Client: What are we starting from?

Consultant: The target is a HEAT repeat domain-containing protein from the Asgard group: MNNCKEFDELIVRPSSGDKTRKQAMRELIKNGCISSLYHHALTFSRIDWIRNYALLALVKIANLTTMSSDVAVTIRDDEIVFSDNVDIKKIKDKAAKYLFLFVLTPKKPSKFKKIALMGLLAGEYWEYCEELLKDQEVENWVKHTIMKHKKNKNKWI

The starting design is a helical minibinder: SKKEVEMRKHKLNQQLQDIHHILIDVFDGKKKASKEEILELADQVLKIKKEMKEIAEKYGTEFEDYSQDVRPLIIEVMKPIDKEAAKELRKELN

Predicted structure:
């Protein structure tokens, strides 16, 4: 039995090397620890490659297709196969929810928010995108990006 | 003292992390929370934010504002319970 918290501790421990941290990140993905990935993407004090890896993992999971028997994600040529007990639809839905929350979070670097937003757009999470458009505090560039993407999708309809 | 300030900052950050963990569990559906419980957590966040601001002003220290990480969670868990309360929380937690 795998414990998400145990892997989280290996990632944040000051004495851990990058090899240990990367392996712990892989275990989070393998075991469907979506809230852990979100926490690592969100937390300012995380090393930049950990934040980027966690955020990219959330994007990849949110964009899994149900028409293929996808039981893995690939992150920079590194393939991670999910454990058999992971509910793929559930973790896909959770990842999308956390990308939405990430875009809503104030004062995060726009480059990371853009990664999350593009993940929502690629996955066609329109309900989340509409909520972002309605939000009075979401940055204008986020809303502009959503509107531009909607315009491009609709020009052939 | 300098050491006392850093210990207090650490304790406040730990309290925010604990609140964040509770709210993640509510958001994930692992835990149910009443409107009153969510309002109490929001009040704790506001008190912590106020104290962090006072420490930063008094001692000229830099403060990681983890309250901003918690803010969207509080709002989103309140929305399905009471949309008007969520709107008020958005204003209060700014």
């Amino acid at each position: 039995m795998n414990n998400c918290k145990e892997f989280d501790e290996l990632i944040v421990r000051p004495s851990s090397g990058d090899k240990t941290r990367k392996q712990a990140m892989r275990e989070l993905i393998k075991n469907g620890c979506i809230s852990s990935l979100y926490h690592h993407a969100l937390t300012f004090s995380r090393i930049d490659w950990i934040r980027n890896y966690a955020l990219l993992a959330l994007v990849k999971i949110a964009n899994l297709t149900t028409m293929s028997s996808d039981v893995a994600v690939t992150i920079r040529d590194d393939e991670i196969v999910f454990s058999d007990n992971v509910d793929i639809k559930k973790i896909k839905d959770k990842a999308a929810k956390y990308l939405f929350l990430f875009v809503l979070t104030p004062k995060k670097p726009s480059k990371f928010k853009k990664i999350a937003l593009m993940g929502l757009l690629a996955g066609e999470y329109w309900e989340y995108c509409e909520e972002l458009l309605k939000d009075q505090e979401v940055e204008n560039w986020v809303k502009h990006t959503i509107m531009k993407h909607k315009k491009n999708k609709n020009k052939w309809i | 003292s300098k050491k006392e300030v850093e210990m207090r900052k650490h304790k406040l950050n730990q309290q925010l992390q604990d609140i964040h963990h509770i709210l993640i569990d509510v958001f994930d559906g692992k835990k149910k929370a009443s409107k009153e419980e969510i309002l109490e957590l929001a009040d704790q966040v506001l008190k912590i934010k106020k104290e962090m601001k006072e420490i930063a002003e008094k001692y000229g220290t830099e403060f990681e504002d983890y309250s901003q990480d918690v803010r969207p969670l509080i709002i989103e868990v309140m929305k399905p319970i009471d949309k008007e309360a969520a709107k008020e929380l958005r204003k209060e937690l700014n």

Every verdict on binding here, like every structure, is computed rather than measured.

Client: How does it sit?

Consultant: On binder helix 1, H20 rests on target H39, F27 on K97, Y98 and L101, and D28 on K94. Helix 3 lays P72, L73 and E76 across the target's stretch from F100 to T105. Binder D69, R71, K79 and R90 add salt bridges.

Client: Take the binder mutations K30Y/L73F. Loop residue K30 sits near the target's like-charged K94, and L73 touches L101.

Consultant: This mutant is predicted to bind much more weakly, with no reliable pose. Phenylalanine may crowd target L101, but the two effects can't be separated.

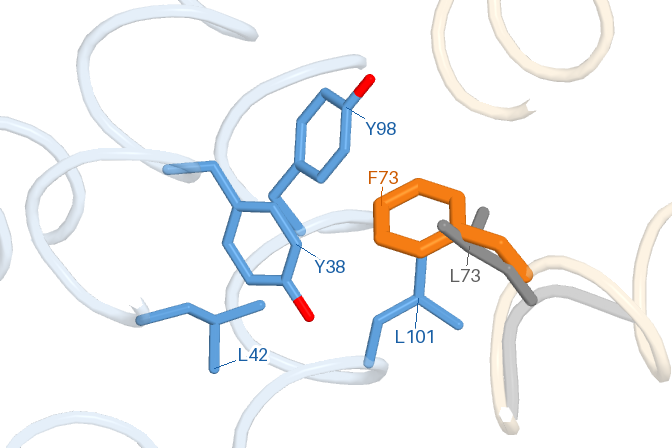
L73F near target Y38, L42, Y98 and L101, with the old side chain gray, the new orange and the target blue. Only one of the repeated predictions is pictured each time, with dashes for its possible hydrogen bonds; the text goes by what most predictions agree on, which may be fewer bonds.

Client: And Q68E/D69I/P72S/R90K? On the target, Q68 touches P106, D69 pairs with K108, P72 covers L104 and T105, and R90 bridges D135 and E137.

Consultant: Predicted binding is far weaker, and the placement uncertain. Losing a charge pair and a nonpolar ring together could explain it.

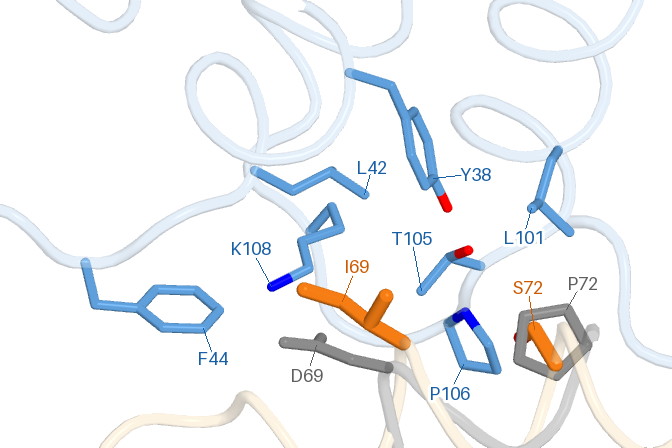
D69I and P72S near target L101, T105, P106 and K108.

Client: What about E76D alone? E76 lies against target F100, L101 and L104.

Consultant: It is predicted to bind much more weakly, without a dependable pose. The charge is unchanged, so glutamate's extra methylene probably matters, supplying reach and nonpolar surface.

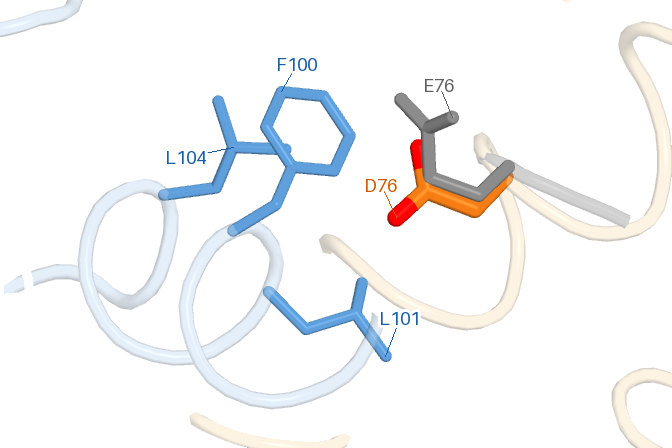
E76D overlaid on the earlier pose, with target F100, L101 and L104.

Client: Q17Y/F27K/E76H/R90Y? Q17 has no steady partner, F27 and E76 flank target L101, and R90 pairs with D135 and E137.

Consultant: Much weaker binding is predicted, with no clear docking. Lysine would replace a ring beside the target's positive K97, and R90's salt bridges would go, but no single cause is isolated.

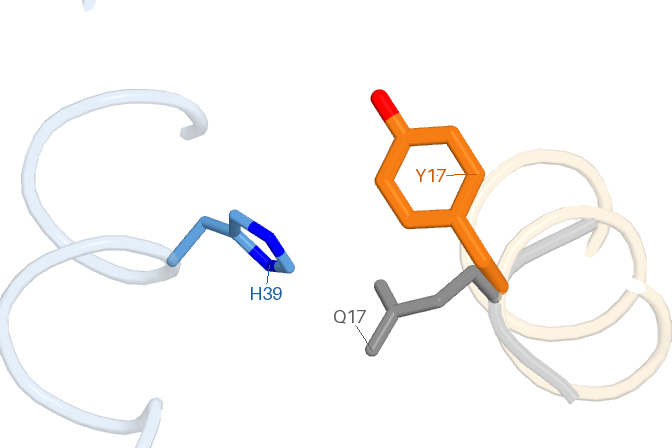
Q17Y overlaid on the earlier pose, with target H39.

Client: D28K/L73F? D28 salt-bridges target K94 and hydrogen-bonds to Y98, while L73 contacts L101.

Consultant: This pair is predicted to bind far more weakly and finds no convincing pose. Lysine facing lysine may repel, though L73F, shared with the first mutant, is also suspect.

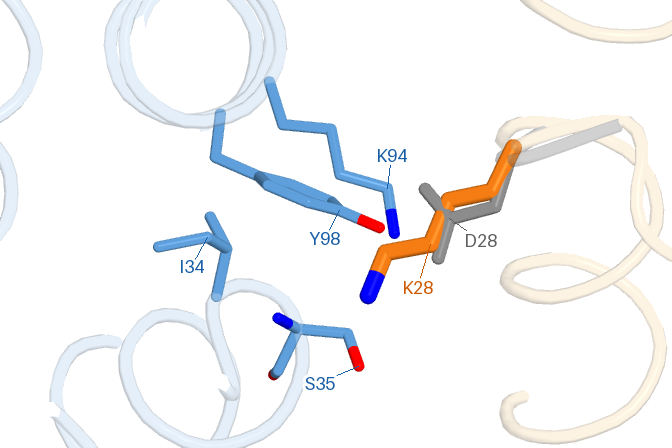
D28K overlaid on the earlier pose, with target S35, K94 and Y98.

Client: How does D69Y fare, given D69's pairing with target K108?

Consultant: It is predicted to bind more weakly, its position unresolved. Tyrosine cannot form that salt bridge, which likely accounts for the drop.

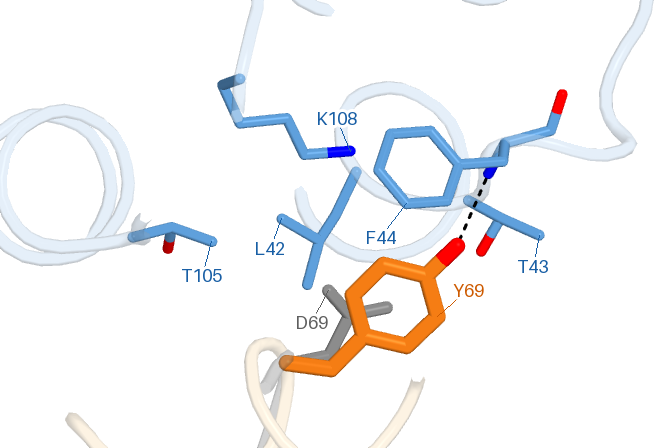
D69Y with target L42, F44 and K108.

Client: E64Y/Y66D? Loop residue E64 has no lasting contact, and Y66 only grazes target T43.

Consultant: Predicted binding is about the same. Neither replacement finds a steady partner, so this edge seems tolerant. The starting design remains the running best.

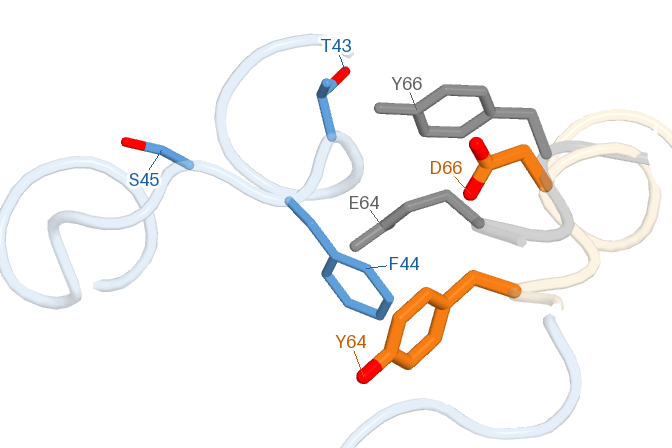
E64Y and Y66D with target T43, F44 and S45.

Client: And K30I, replacing the lysine near target K94?

Consultant: The prediction is essentially unchanged, so it isn't kept. Isoleucine makes no stable contact, and merely removing the like charge apparently gains little.

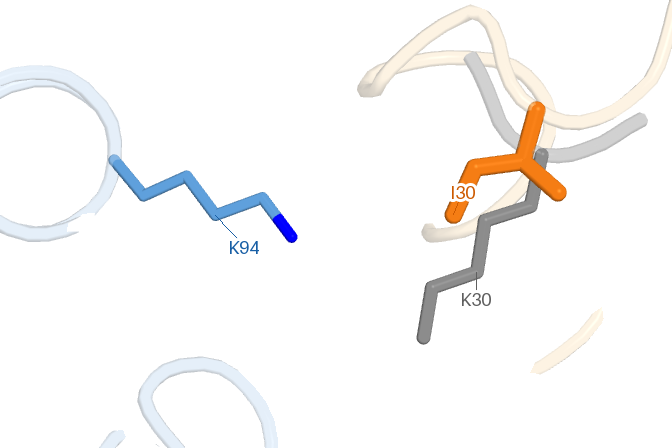
K30I with target K94.

Client: What does D28G do where the aspartate meets target K94 and Y98?

Consultant: It is predicted to bind much more weakly, with no trustworthy pose. Glycine gives up both the salt bridge and the hydrogen bond, and may loosen the helix.

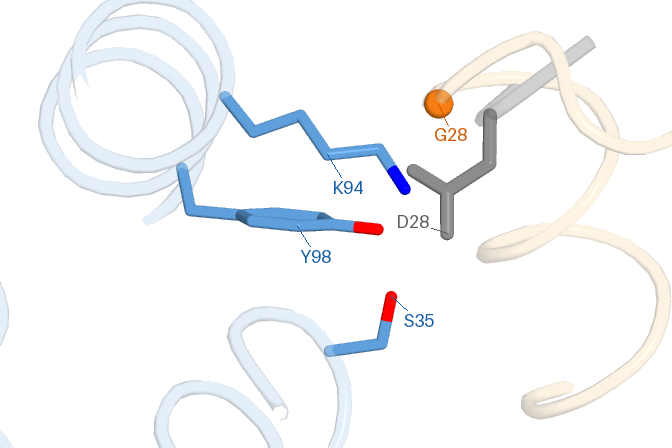
D28G with target S35, K94 and Y98.

Client: And D28H, at that same K94 and Y98 contact?

Consultant: Weaker binding is predicted, less drastically than with glycine, though the pose is again uncertain. Histidine can hydrogen-bond but lacks the negative charge that K94 seems to favor.

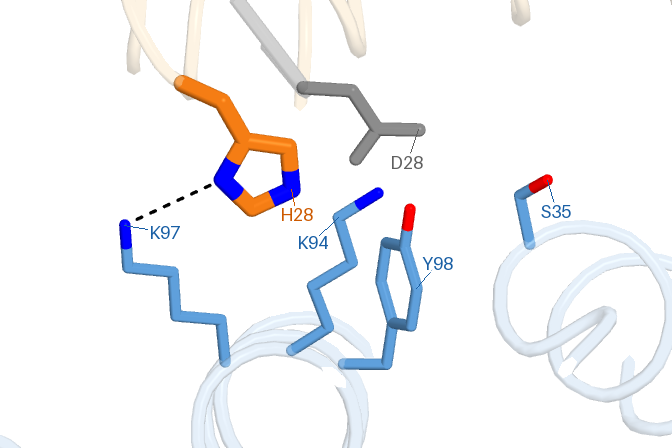
D28H with target S35, K94, K97 and Y98.

Client: What about L39K? Binder L39, on helix 2, has no steady target contact.

Consultant: This mutant is predicted to bind more tightly and becomes the running best. The lysine has no partner either. Binder H20 gains target L42 and E76 loses F100, but the contacts don't explain the improvement.

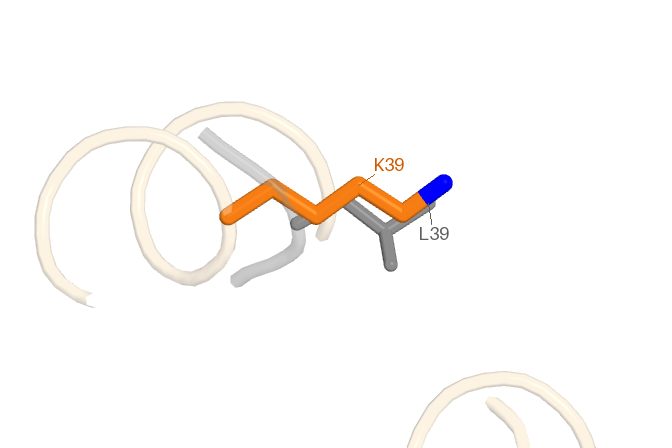
L39K, with no target residue close enough to draw.

Client: On that design, D28T/K30D/R71I/E76Q? D28 engages target S35, K94 and Y98, K30 is free, R71 pairs with E137, and E76 touches L101.

Consultant: Predicted binding is much weaker, with no credible placement. The charge pairs at binder positions 28 and 71 become impossible, a plausible but unisolated cause.

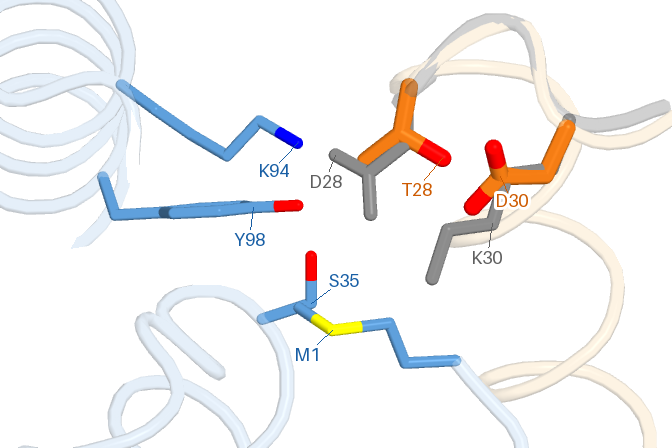
D28T and K30D overlaid on the earlier pose, with target S35, K94 and Y98.

Client: F27L/K30F? F27 spans target K97, Y98 and L101, while K30 has no fixed partner.

Consultant: It is predicted to bind more weakly. L27 keeps K97 and Y98 but misses L101, and F30 only brushes K94. Binder I24 gains target Y98, while H21 loses H39. Leucine's shorter reach may be responsible, though F30 could contribute.

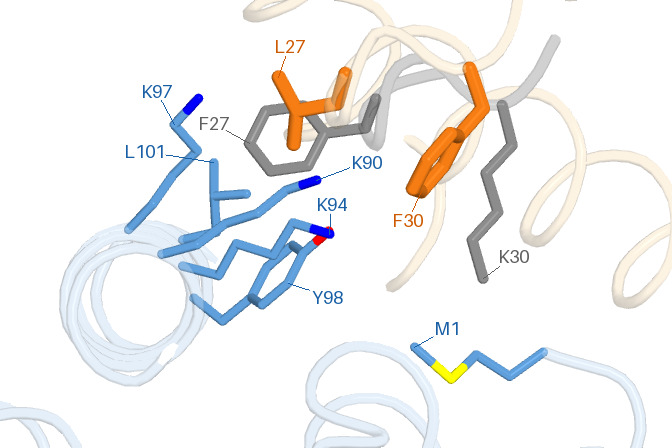
F27L and K30F with target K94, K97, Y98 and L101.

Client: I24K/D28N/D69S/E76I? On the target, I24 touches S35, D28 holds S35, K94 and Y98, D69 meets L42, T43, F44 and K108, and E76 touches L101.

Consultant: Far weaker binding is predicted, without a settled pose. Stripping acids from a lysine-rich site while adding a lysine probably spoils the charge match.

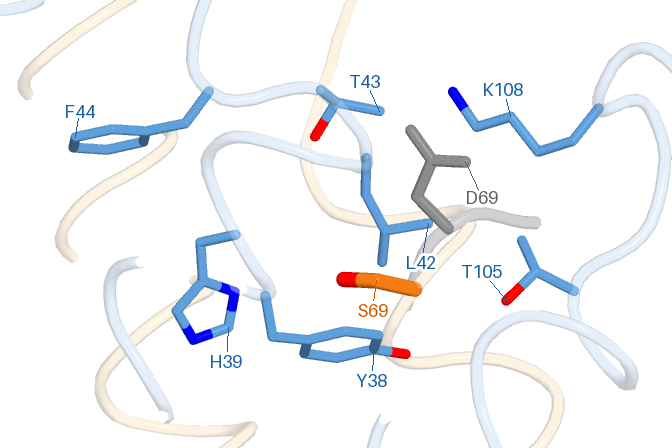
D69S with target L42, T43, F44 and K108.

Client: And I24L alone, where helix 1 leans on target S35?

Consultant: It is predicted to bind more tightly, making it the running best. Leucine nestles against target Y38, H39 and Y98, perhaps because branching farther from the backbone fits those rings better. Binder F27 gains a backbone hydrogen bond to K97, and D28 a salt bridge to it plus packing on Y98. Binder Q17 loses F44, and H20 loses L42 and its hydrogen bond to H39.

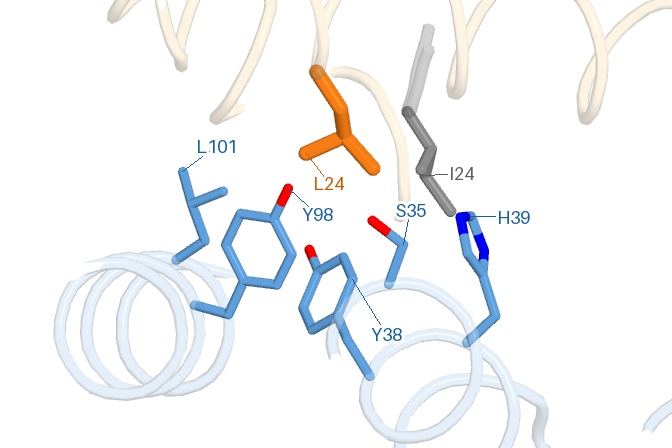
I24L with target S35, Y38, H39 and Y98.

Client: Q17E/K30E/Y59H/K83P? K30 is again near target K94, and the others have no steady contacts.

Consultant: Tighter binding is predicted, and the whole set joins the running best. E30 forms a salt bridge with target K90, and binder D28 now rests against K94. The other replacements stay unpartnered. Turning repulsion into attraction is the likeliest reason, though K30E isn't tested alone.

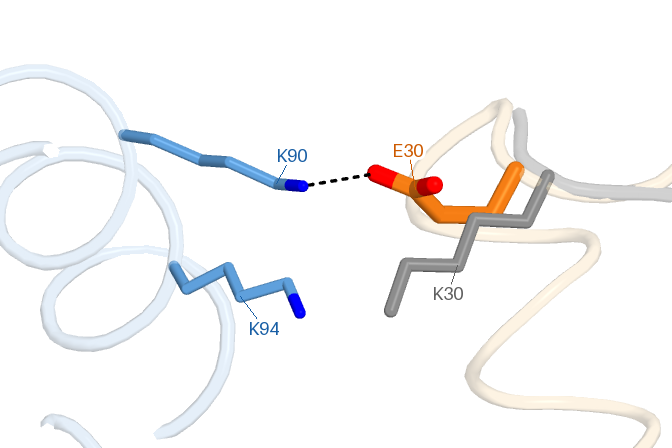
K30E with target K90 and K94.

Client: H21N/E92A? H21 leans on target H39, and E92, on helix 4, has no regular partner.

Consultant: This mutant is predicted to bind more tightly and takes over as the running best. N21 hydrogen-bonds to target H39, and binder H20 now packs against and hydrogen-bonds to Y38. The smaller amide may let helix 1 settle better. A92 makes no steady contact, but could still contribute.

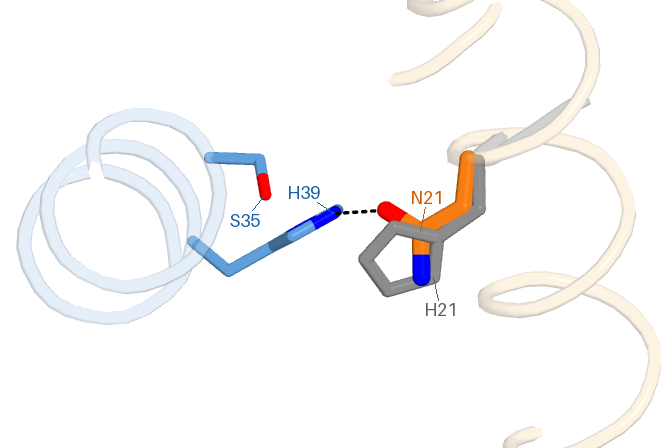
H21N with target S35 and H39.

Client: Which design is best overall?

Consultant: That one, carrying Q17E/H21N/I24L/K30E/L39K/Y59H/K83P/E92A. It is predicted to bind much more tightly than the start, with a confidently modelled interface: SKKEVEMRKHKLNQQLEDIHNILLDVFDGEKKASKEEIKELADQVLKIKKEMKEIAEKHGTEFEDYSQDVRPLIIEVMKPIDPEAAKELRKALN

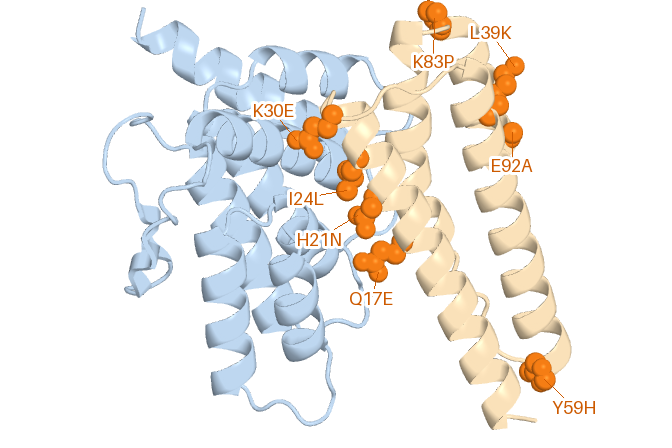
The final complex, target pale blue and binder pale orange, with side chains that differ from the start as orange spheres.

Client: So what does this target want from a binder?

Consultant: The predictions favor a nonpolar center ringed by matching charges. On helix 1, they favor leucine at 24 against target Y38 and Y98, and aspartate at 28 beside K94 and Y98. On helix 3, they favor aspartate at 69 for target K108, and glutamate's length at 76 across F100 and L104.

Other preferences rest on combined mutations and are less certain. Binder H20 and N21 offer hydrogen bonds to target Y38 and H39, while F27, P72 and L73 cover the patch around L101 and L104. Binder E30 pairs with target K90 and K94, and R71 and R90 meet the acidic loop holding D135 and E137.

The predictions argue against removing the acids at binder positions 28 and 69 or shortening 76, and more tentatively against shrinking 27 or enlarging 73.